# A helical minibinder against an SMI1/KNR4 family protein

The site on this SMI1/KNR4 family protein from Bacillales mixes acidic loops with aromatic side chains. A binder has to cover the rings while accommodating carboxylates, which are costly to remove from water without polar partners. Structures and binding effects alike come from computation, not measurement.

Target sequence: MIFEKISFYPGKITYEDFDIDINKPLDFEDDGLKEDMFKVQYPDNFILDIGWYSGVNKFNIYIIKDFDWDNPIKKTECDLVDLYSKTETYAVYIRDLLSN

Starting binder: QNNLEARIEEAQRPENRERYLKEVQRILADAKSGKVQLTPSEIKSLKVIDKKLRKGEKLAERHAASLMLIEAKVSQ

Computed backbone of the complex, before any changes:
């Protein structure tokens, strides 16, 4: 599990499909690189979603509320090397947001 | 919004692909004829969805969600 040391509390991992070999250079034609790769469902219809976006050849990390992908709460693009740290930052952000 | 979540899941199922392709094409035709009003962003999203469905690709959750929100808007 690529994110095993990250706490997603109070979210629940509902989808995880990382079929890429992270120990090798990314092959941008790899079928495992797709928009739906990792999803955490949170209370109040928040989600944290991670996928590969071939239009920019980057991972994108989204926080979405109420299924409104056109107006994400937060969004960032990153390469594999930054994916773990940015995912952790986003997990902390949404946990703090929901702690009020 | 529980109904919306279920509809999004339904739109991602391969067996429903042709049904939703027809729905997308109907909404785009209604926009062209002036029967419904869509933003440029909504039209762009529907054109992307049309292309993916015609290729036989599974819709990502992002696209399925956009379709269901647009469908709800035009049904008001």

Each candidate makes several replacements in the running best, initially the starting binder, and they are carried forward only if it ranks better. Outcomes therefore belong to whole sets of replacements. Residues are the binder's unless assigned to the target.

## The acidic loop and neighboring strands

Candidate 1 changes Leu4 to Tyr, Leu59 to His, Glu61 to Gln and Arg62 to Phe. Leu4 rests on target Phe67, and Leu59 grazes target Asp36. In helix 4, Glu61 and Arg62 form salt bridges with target Lys39 and Glu35, respectively. The candidate ranks worse. No reliable pose emerges, plausibly because neutral side chains cannot preserve either bridge.

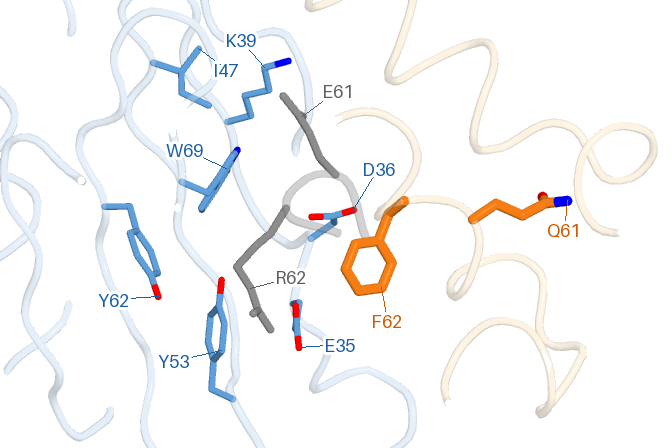
Arg62 to Phe and Glu61 to Gln are overlaid on the earlier pose near target Glu35, Lys39 and Trp69, with old side chains gray, new ones orange and target residues blue. Throughout, dashed lines are the polar contacts of just the one model drawn; the text counts only contacts that most of the models share.

Candidate 2 changes Glu42 to Gln, Ala60 to Ser and His63 to Tyr. Glu42 in helix 3 has no stable partner, while loop residue Ala60 lies against target Glu35, which His63 only brushes. Predicted affinity increases greatly, and this becomes the running best. Ser60 hydrogen-bonds to target Glu35, Tyr63 rests against it, and Lys52 takes over the salt bridge from Arg62. Gln42 meets target Asp70, which also gains hydrogen bonds from Ser45 and, at its backbone, Ser41. Removing a negative charge probably lets helix 3 approach, while the new serine hydroxyl suits a carboxylate.

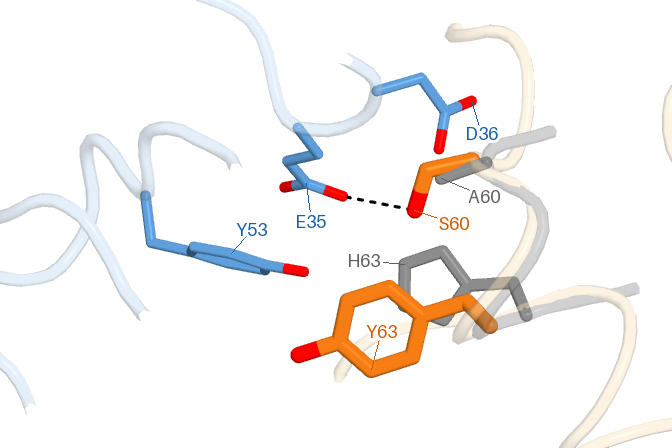
Ala60 to Ser and His63 to Tyr appear beside target Glu35, Asp36 and Tyr53.

Candidate 3 changes Leu4 to Gln, Arg7 to Lys and Lys22 to Ala. Only Leu4, in helix 1, consistently touches the target, at its Phe67. Predicted binding is weaker. Gln4 keeps that contact, while Glu61 leaves target Trp69 and nears target Asp49, suggesting some charge repulsion.

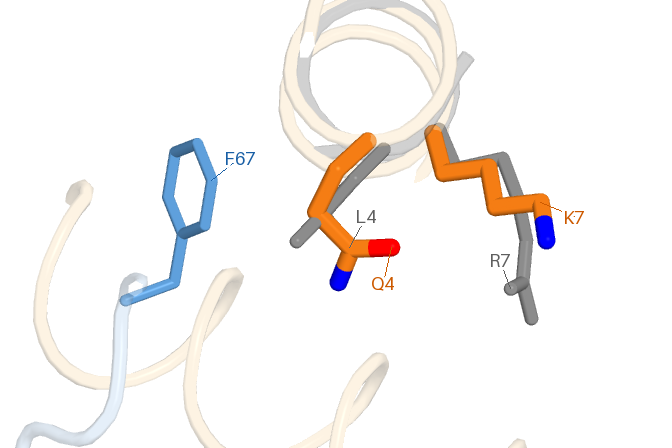
Leu4 to Gln and Arg7 to Lys are shown with target Phe67.

Candidate 4 changes Gln1 to Lys, Gln12 to Asn, Glu61 to Lys and Arg62 to Ala. Both glutamines are peripheral, but Glu61 pairs with target Lys39. Arg62 lies against target Tyr53 and Trp69, hydrogen-bonds to target Tyr62 and pairs with target Asp70. The candidate ranks far worse. Its placement is uncertain, probably because two complementary charges disappear together.

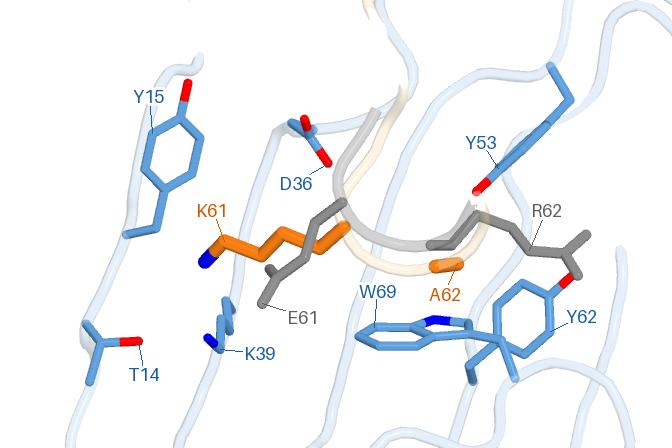
Glu61 to Lys and Arg62 to Ala are overlaid near target Lys39, Tyr53 and Trp69.

Candidate 5 changes Gln42 to Asp, Ser45 to Glu, Glu61 to Arg and Arg62 to Leu. Glu61 engages target Lys39, and the others contact target Asp70. The set is predicted to diminish binding sharply. The model settles on no pose, perhaps because like charges would face each other at both spots.

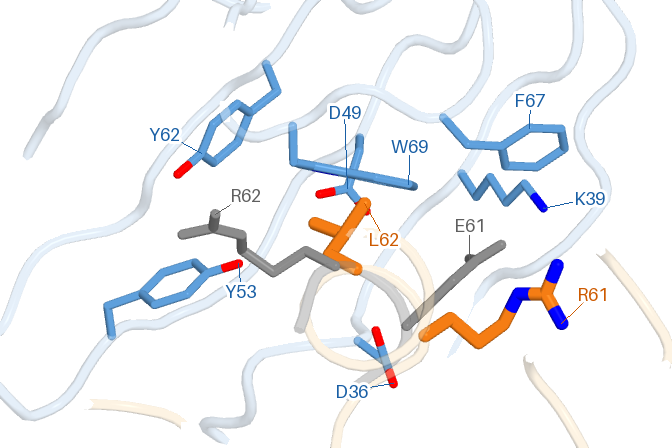
Glu61 to Arg and Arg62 to Leu are overlaid near target Asp36, Lys39 and Tyr53.

Candidate 6 changes Glu5 to Asp, Lys52 to Glu and Ser60 to Asp. Glu5 touches target Phe67, while Lys52 and Ser60 hold target Glu35. Predicted affinity decreases steeply. No dependable complex results, consistent with two acids repelling the carboxylate their predecessors held.

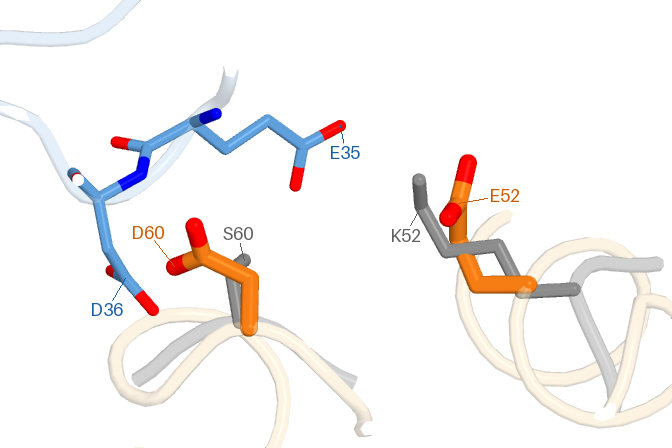
Ser60 to Asp and Lys52 to Glu are overlaid near target Glu35 and Asp36.

## Helices 3 and 4 around target Trp69 and Asp70

Candidate 7 changes Ser60 to Ala, Ala65 to Leu and Leu69 to Ala, at positions touching target Glu35, Trp69 and Asp68, respectively. It is far inferior by the score. The pose is unresolved, but a lost hydroxyl and crowding against the tryptophan are plausible causes.

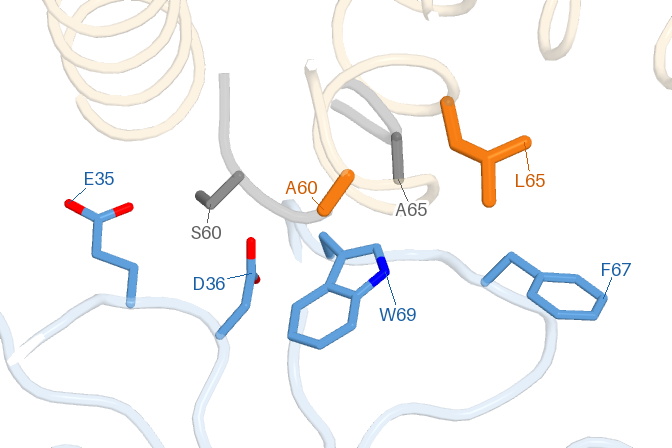
Ala65 to Leu and Ser60 to Ala appear with target Glu35 and Trp69.

Candidate 8 changes Asn3 to Pro, Ser41 to Val, Gln42 to Glu and Tyr63 to Gln. Asn3 has no regular partner, Ser41 and Gln42 meet target Asp70, and Tyr63 covers target Glu35. Predicted binding is much weaker, with no trustworthy pose. The restored acid may repel target Asp70, and glutamine offers less packing surface than tyrosine.

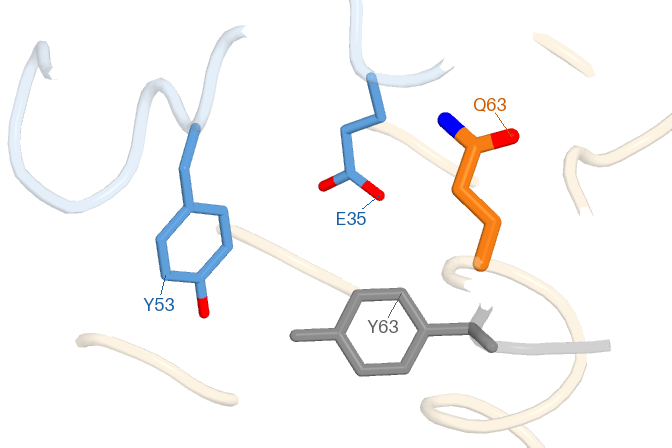
Tyr63 to Gln is shown beside target Glu35 and Tyr53.

Candidate 9 changes Leu4 to Gln, Ala11 to Ile, Ser41 to Pro and Lys44 to Gly. Leu4 touches target Phe67 and Ser41 bonds to the backbone of target Asp70, while the others lack lasting contacts. The candidate ranks better and becomes the running best. Gln4 and Pro41 pack against the same partners, and Met68 gains contact with target Phe67. That added packing, or proline steadying helix 3, may offset the lost hydrogen bond. Gln4 also occurs in candidate 3, so it does not guarantee a gain.

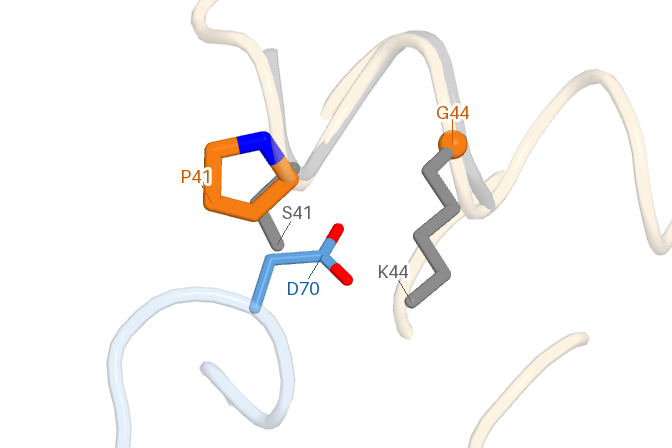
Ser41 to Pro and Lys44 to Gly appear with target Asp70.

Candidate 10 changes Gln4 to Leu, Arg62 to Glu, Tyr63 to Phe and Ala65 to Pro. Their respective partners include target Phe67, Asp70, Glu35 and Trp69. Predicted affinity decreases greatly. The binder cannot be placed reliably, possibly because the charge reversal repels target Asp70 and proline distorts helix 4.

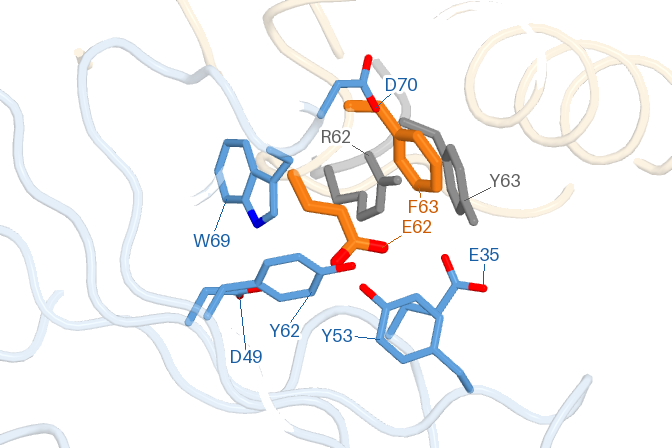
Arg62 to Glu and Tyr63 to Phe are overlaid near target Glu35, Tyr53 and Asp70.

Candidate 11 changes Gln1 to Thr, Glu61 to Arg and Ala65 to Ile. Gln1 skims target Asn45 and Phe67, Glu61 pairs with target Lys39, and Ala65 abuts target Trp69. It ranks far worse and yields no clear pose. Reversed charge and added bulk could both disturb the seating of helix 4.

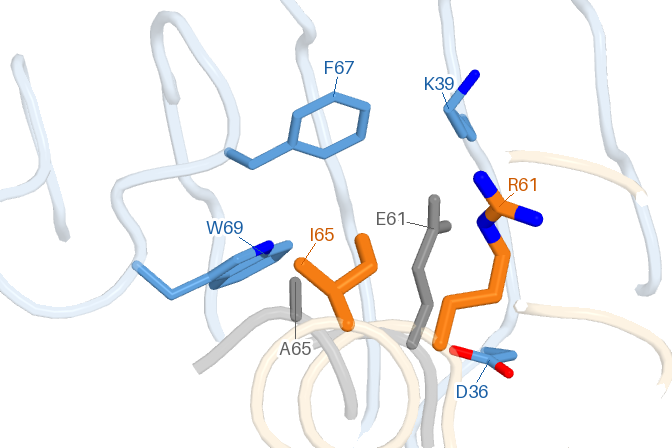
Glu61 to Arg and Ala65 to Ile appear with target Lys39 and Trp69.

## Target Phe67 and the polar contacts

Candidate 12 changes Ile8 to Tyr, Ser60 to Leu, Ser66 to Asn and Ile70 to Lys. Ile8 rests on target Phe67, Ser60 bonds to target Glu35, and Ser66 bonds to target Asp70, which Ile70 grazes. Predicted binding is far weaker. The geometry is uncertain, although larger residues may fit poorly where the serines meet carboxylates.

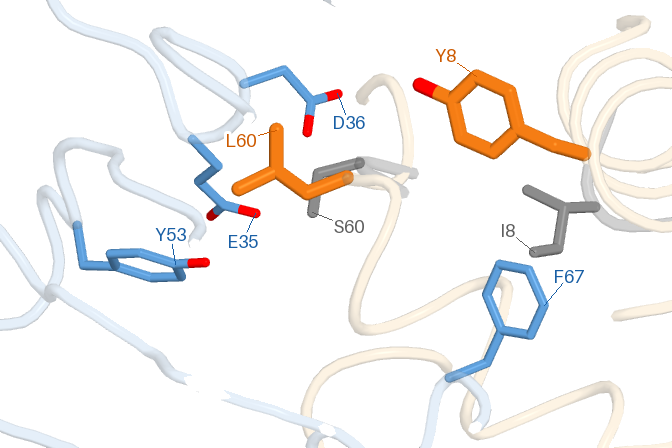
Ser60 to Leu and Ile8 to Tyr are overlaid near target Glu35 and Phe67.

Candidate 13 changes Ile8 to Leu, Gln12 to His, Ser60 to Thr and Met68 to Ile. Ile8 and Met68 touch target Phe67, Gln12 brushes target Asp36, and Ser60 bonds to target Glu35. The result is much inferior by the score. Thr60 keeps the hydrogen bond, but Leu8, His12 and Ile68 disengage, and Glu61 loses its backbone bond to target Asp36. Packing around the ring apparently depends on shape as well as hydrophobicity.

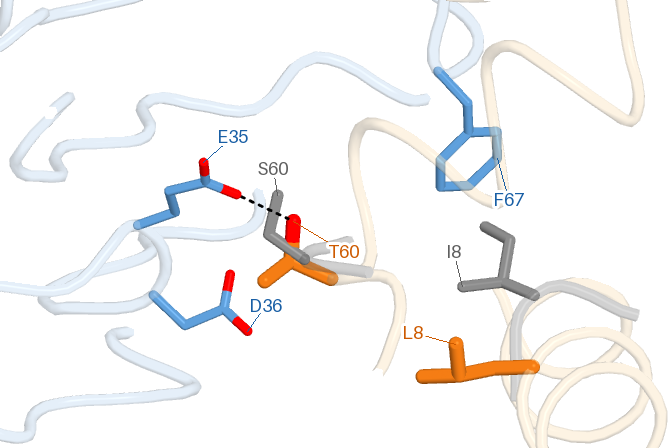
Ser60 to Thr and Ile8 to Leu appear with target Glu35, Asp36 and Phe67.

Candidate 14 changes Gln1 to Ile, Ser45 to Asn and Ala65 to Val. Gln1 is peripheral, Ser45 bonds to target Asp70, and Ala65 meets target Trp69. The set is predicted to diminish binding greatly. Val65 reaches both target Phe67 and Trp69, but positions 41, 42 and 45 largely release target Asp70, a loss that probably outweighs the added packing.

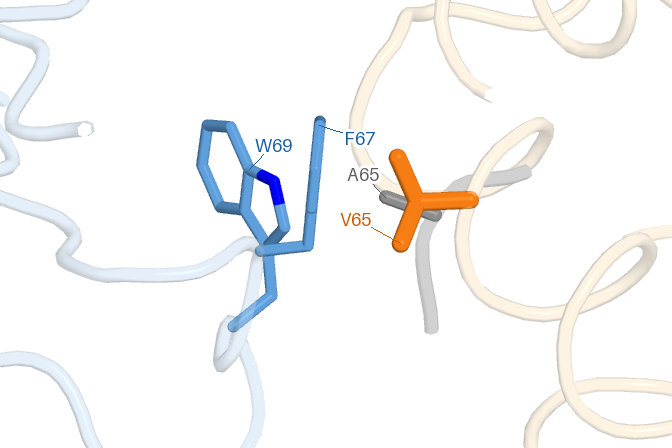
Ala65 to Val is shown with target Phe67 and Trp69.

Candidate 15 changes Gln1 to Glu, Glu5 to Ile and Glu61 to Arg. Gln1 grazes target Phe67, Glu5 leans on it, and Glu61 pairs with target Lys39 close to target Asp36. It ranks far worse. Ile5 keeps its contact and Arg61 forms salt bridges with target Asp36 and Asp49, yet Pro41 and Gln42 leave target Asp70, and Arg62 loses its bridge there. The new ion pairs seem to cost more elsewhere than they supply.

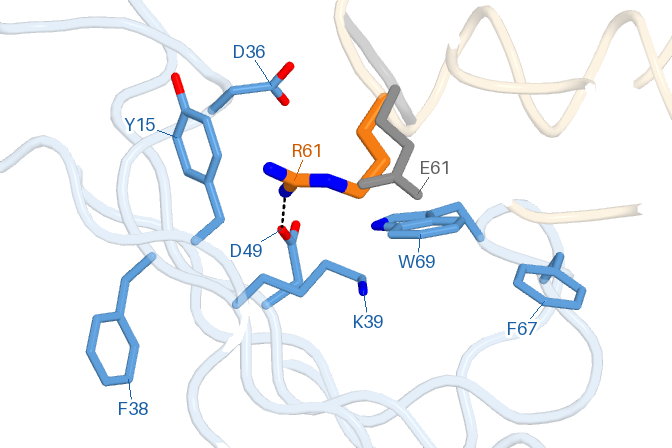
Glu61 to Arg appears among target Asp36, Lys39 and Asp49.

Candidate 16 changes Gln1 to Arg, Gln12 to Glu and Arg62 to Gln. The glutamines make glancing contacts, whereas Arg62 engages target Tyr53, Tyr62, Trp69 and Asp70. Predicted affinity decreases sharply, leaving no credible pose. Gln62 probably lacks the reach and charge to substitute, and Glu12 may repel target Asp36.

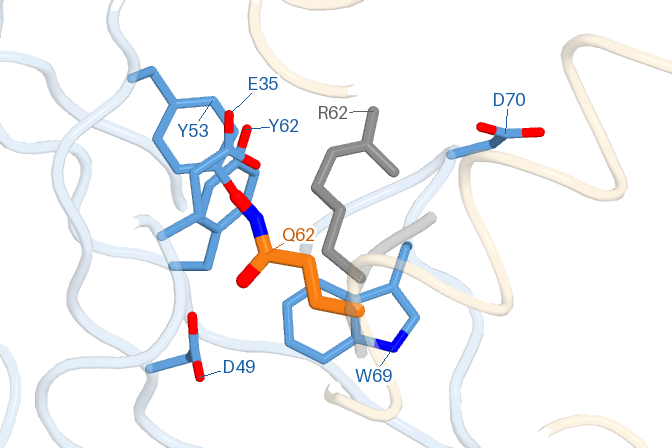
Arg62 to Gln is shown with target Tyr53, Tyr62, Trp69 and Asp70.

Candidate 17 changes Gln1 to Ser, Ser45 to Tyr and Tyr63 to Arg. Gln1 sits at the rim, Ser45 bonds to target Asp70, and Tyr63 covers target Glu35. Predicted binding is much weaker. Arg63 gains a salt bridge with target Glu35, but Tyr45 merely rests on target Asp70, and Pro41, Gln42 and Met68 lose contacts. The bulky tyrosine may push helix 3 away.

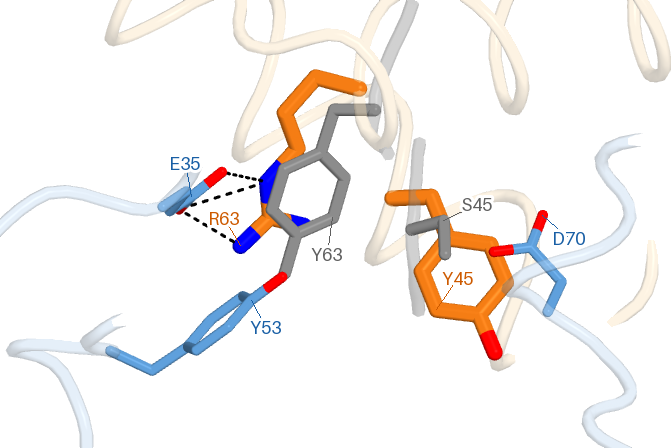
Tyr63 to Arg and Ser45 to Tyr appear with target Glu35 and Asp70.

Candidate 18 changes Ile8 to Ser, Glu61 to Tyr and Met68 to Tyr. Ile8 and Met68 contact target Phe67, and Glu61 pairs with target Lys39. The candidate ranks far worse. Tyr61 retains the backbone bond to target Asp36 but cannot form a salt bridge, and neither Ser8 nor Tyr68 holds the ring. Both losses probably contribute.

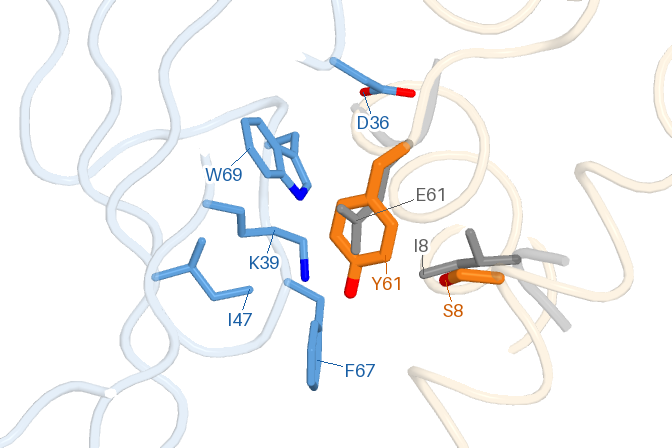
Glu61 to Tyr and Ile8 to Ser appear with target Asp36, Lys39 and Phe67.

## The whole interface

The overall best is candidate 9, which also carries the replacements of candidate 2. It ranks far better than the starting binder, and its interface is predicted with confidence.

Final binder: QNNQEARIEEIQRPENRERYLKEVQRILADAKSGKVQLTPPQIGSLKVIDKKLRKGEKLSERYAASLMLIEAKVSQ

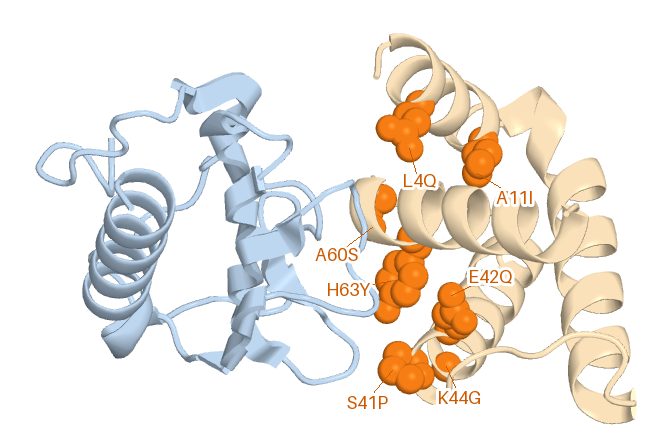
The final complex shows the target in pale blue and the binder in pale orange, with side chains that differ from the start as orange spheres.

Although no replacement is tested alone, the predictions favor a helix 4 with acidic Glu61 facing target Lys39, and long, cationic Arg62 spanning target Tyr53, Trp69 and Asp70. They favor small hydroxyls at the carboxylates: Ser60, supported by Lys52 and Tyr63, at target Glu35, and Ser45 and Ser66, alongside neutral Pro41 and Gln42, at target Asp70. For the rings, they favor compact Ala65 against target Trp69 and hydrophobic Ile8 and Met68 against target Phe67.

The same predictions disfavor sets that put acids at positions 42, 45, 52 or 60, add bulk at 45, 60 or 65, or replace Glu61 or Arg62. An extra salt bridge is not expected to help when helix 3 loses its hold on target Asp70.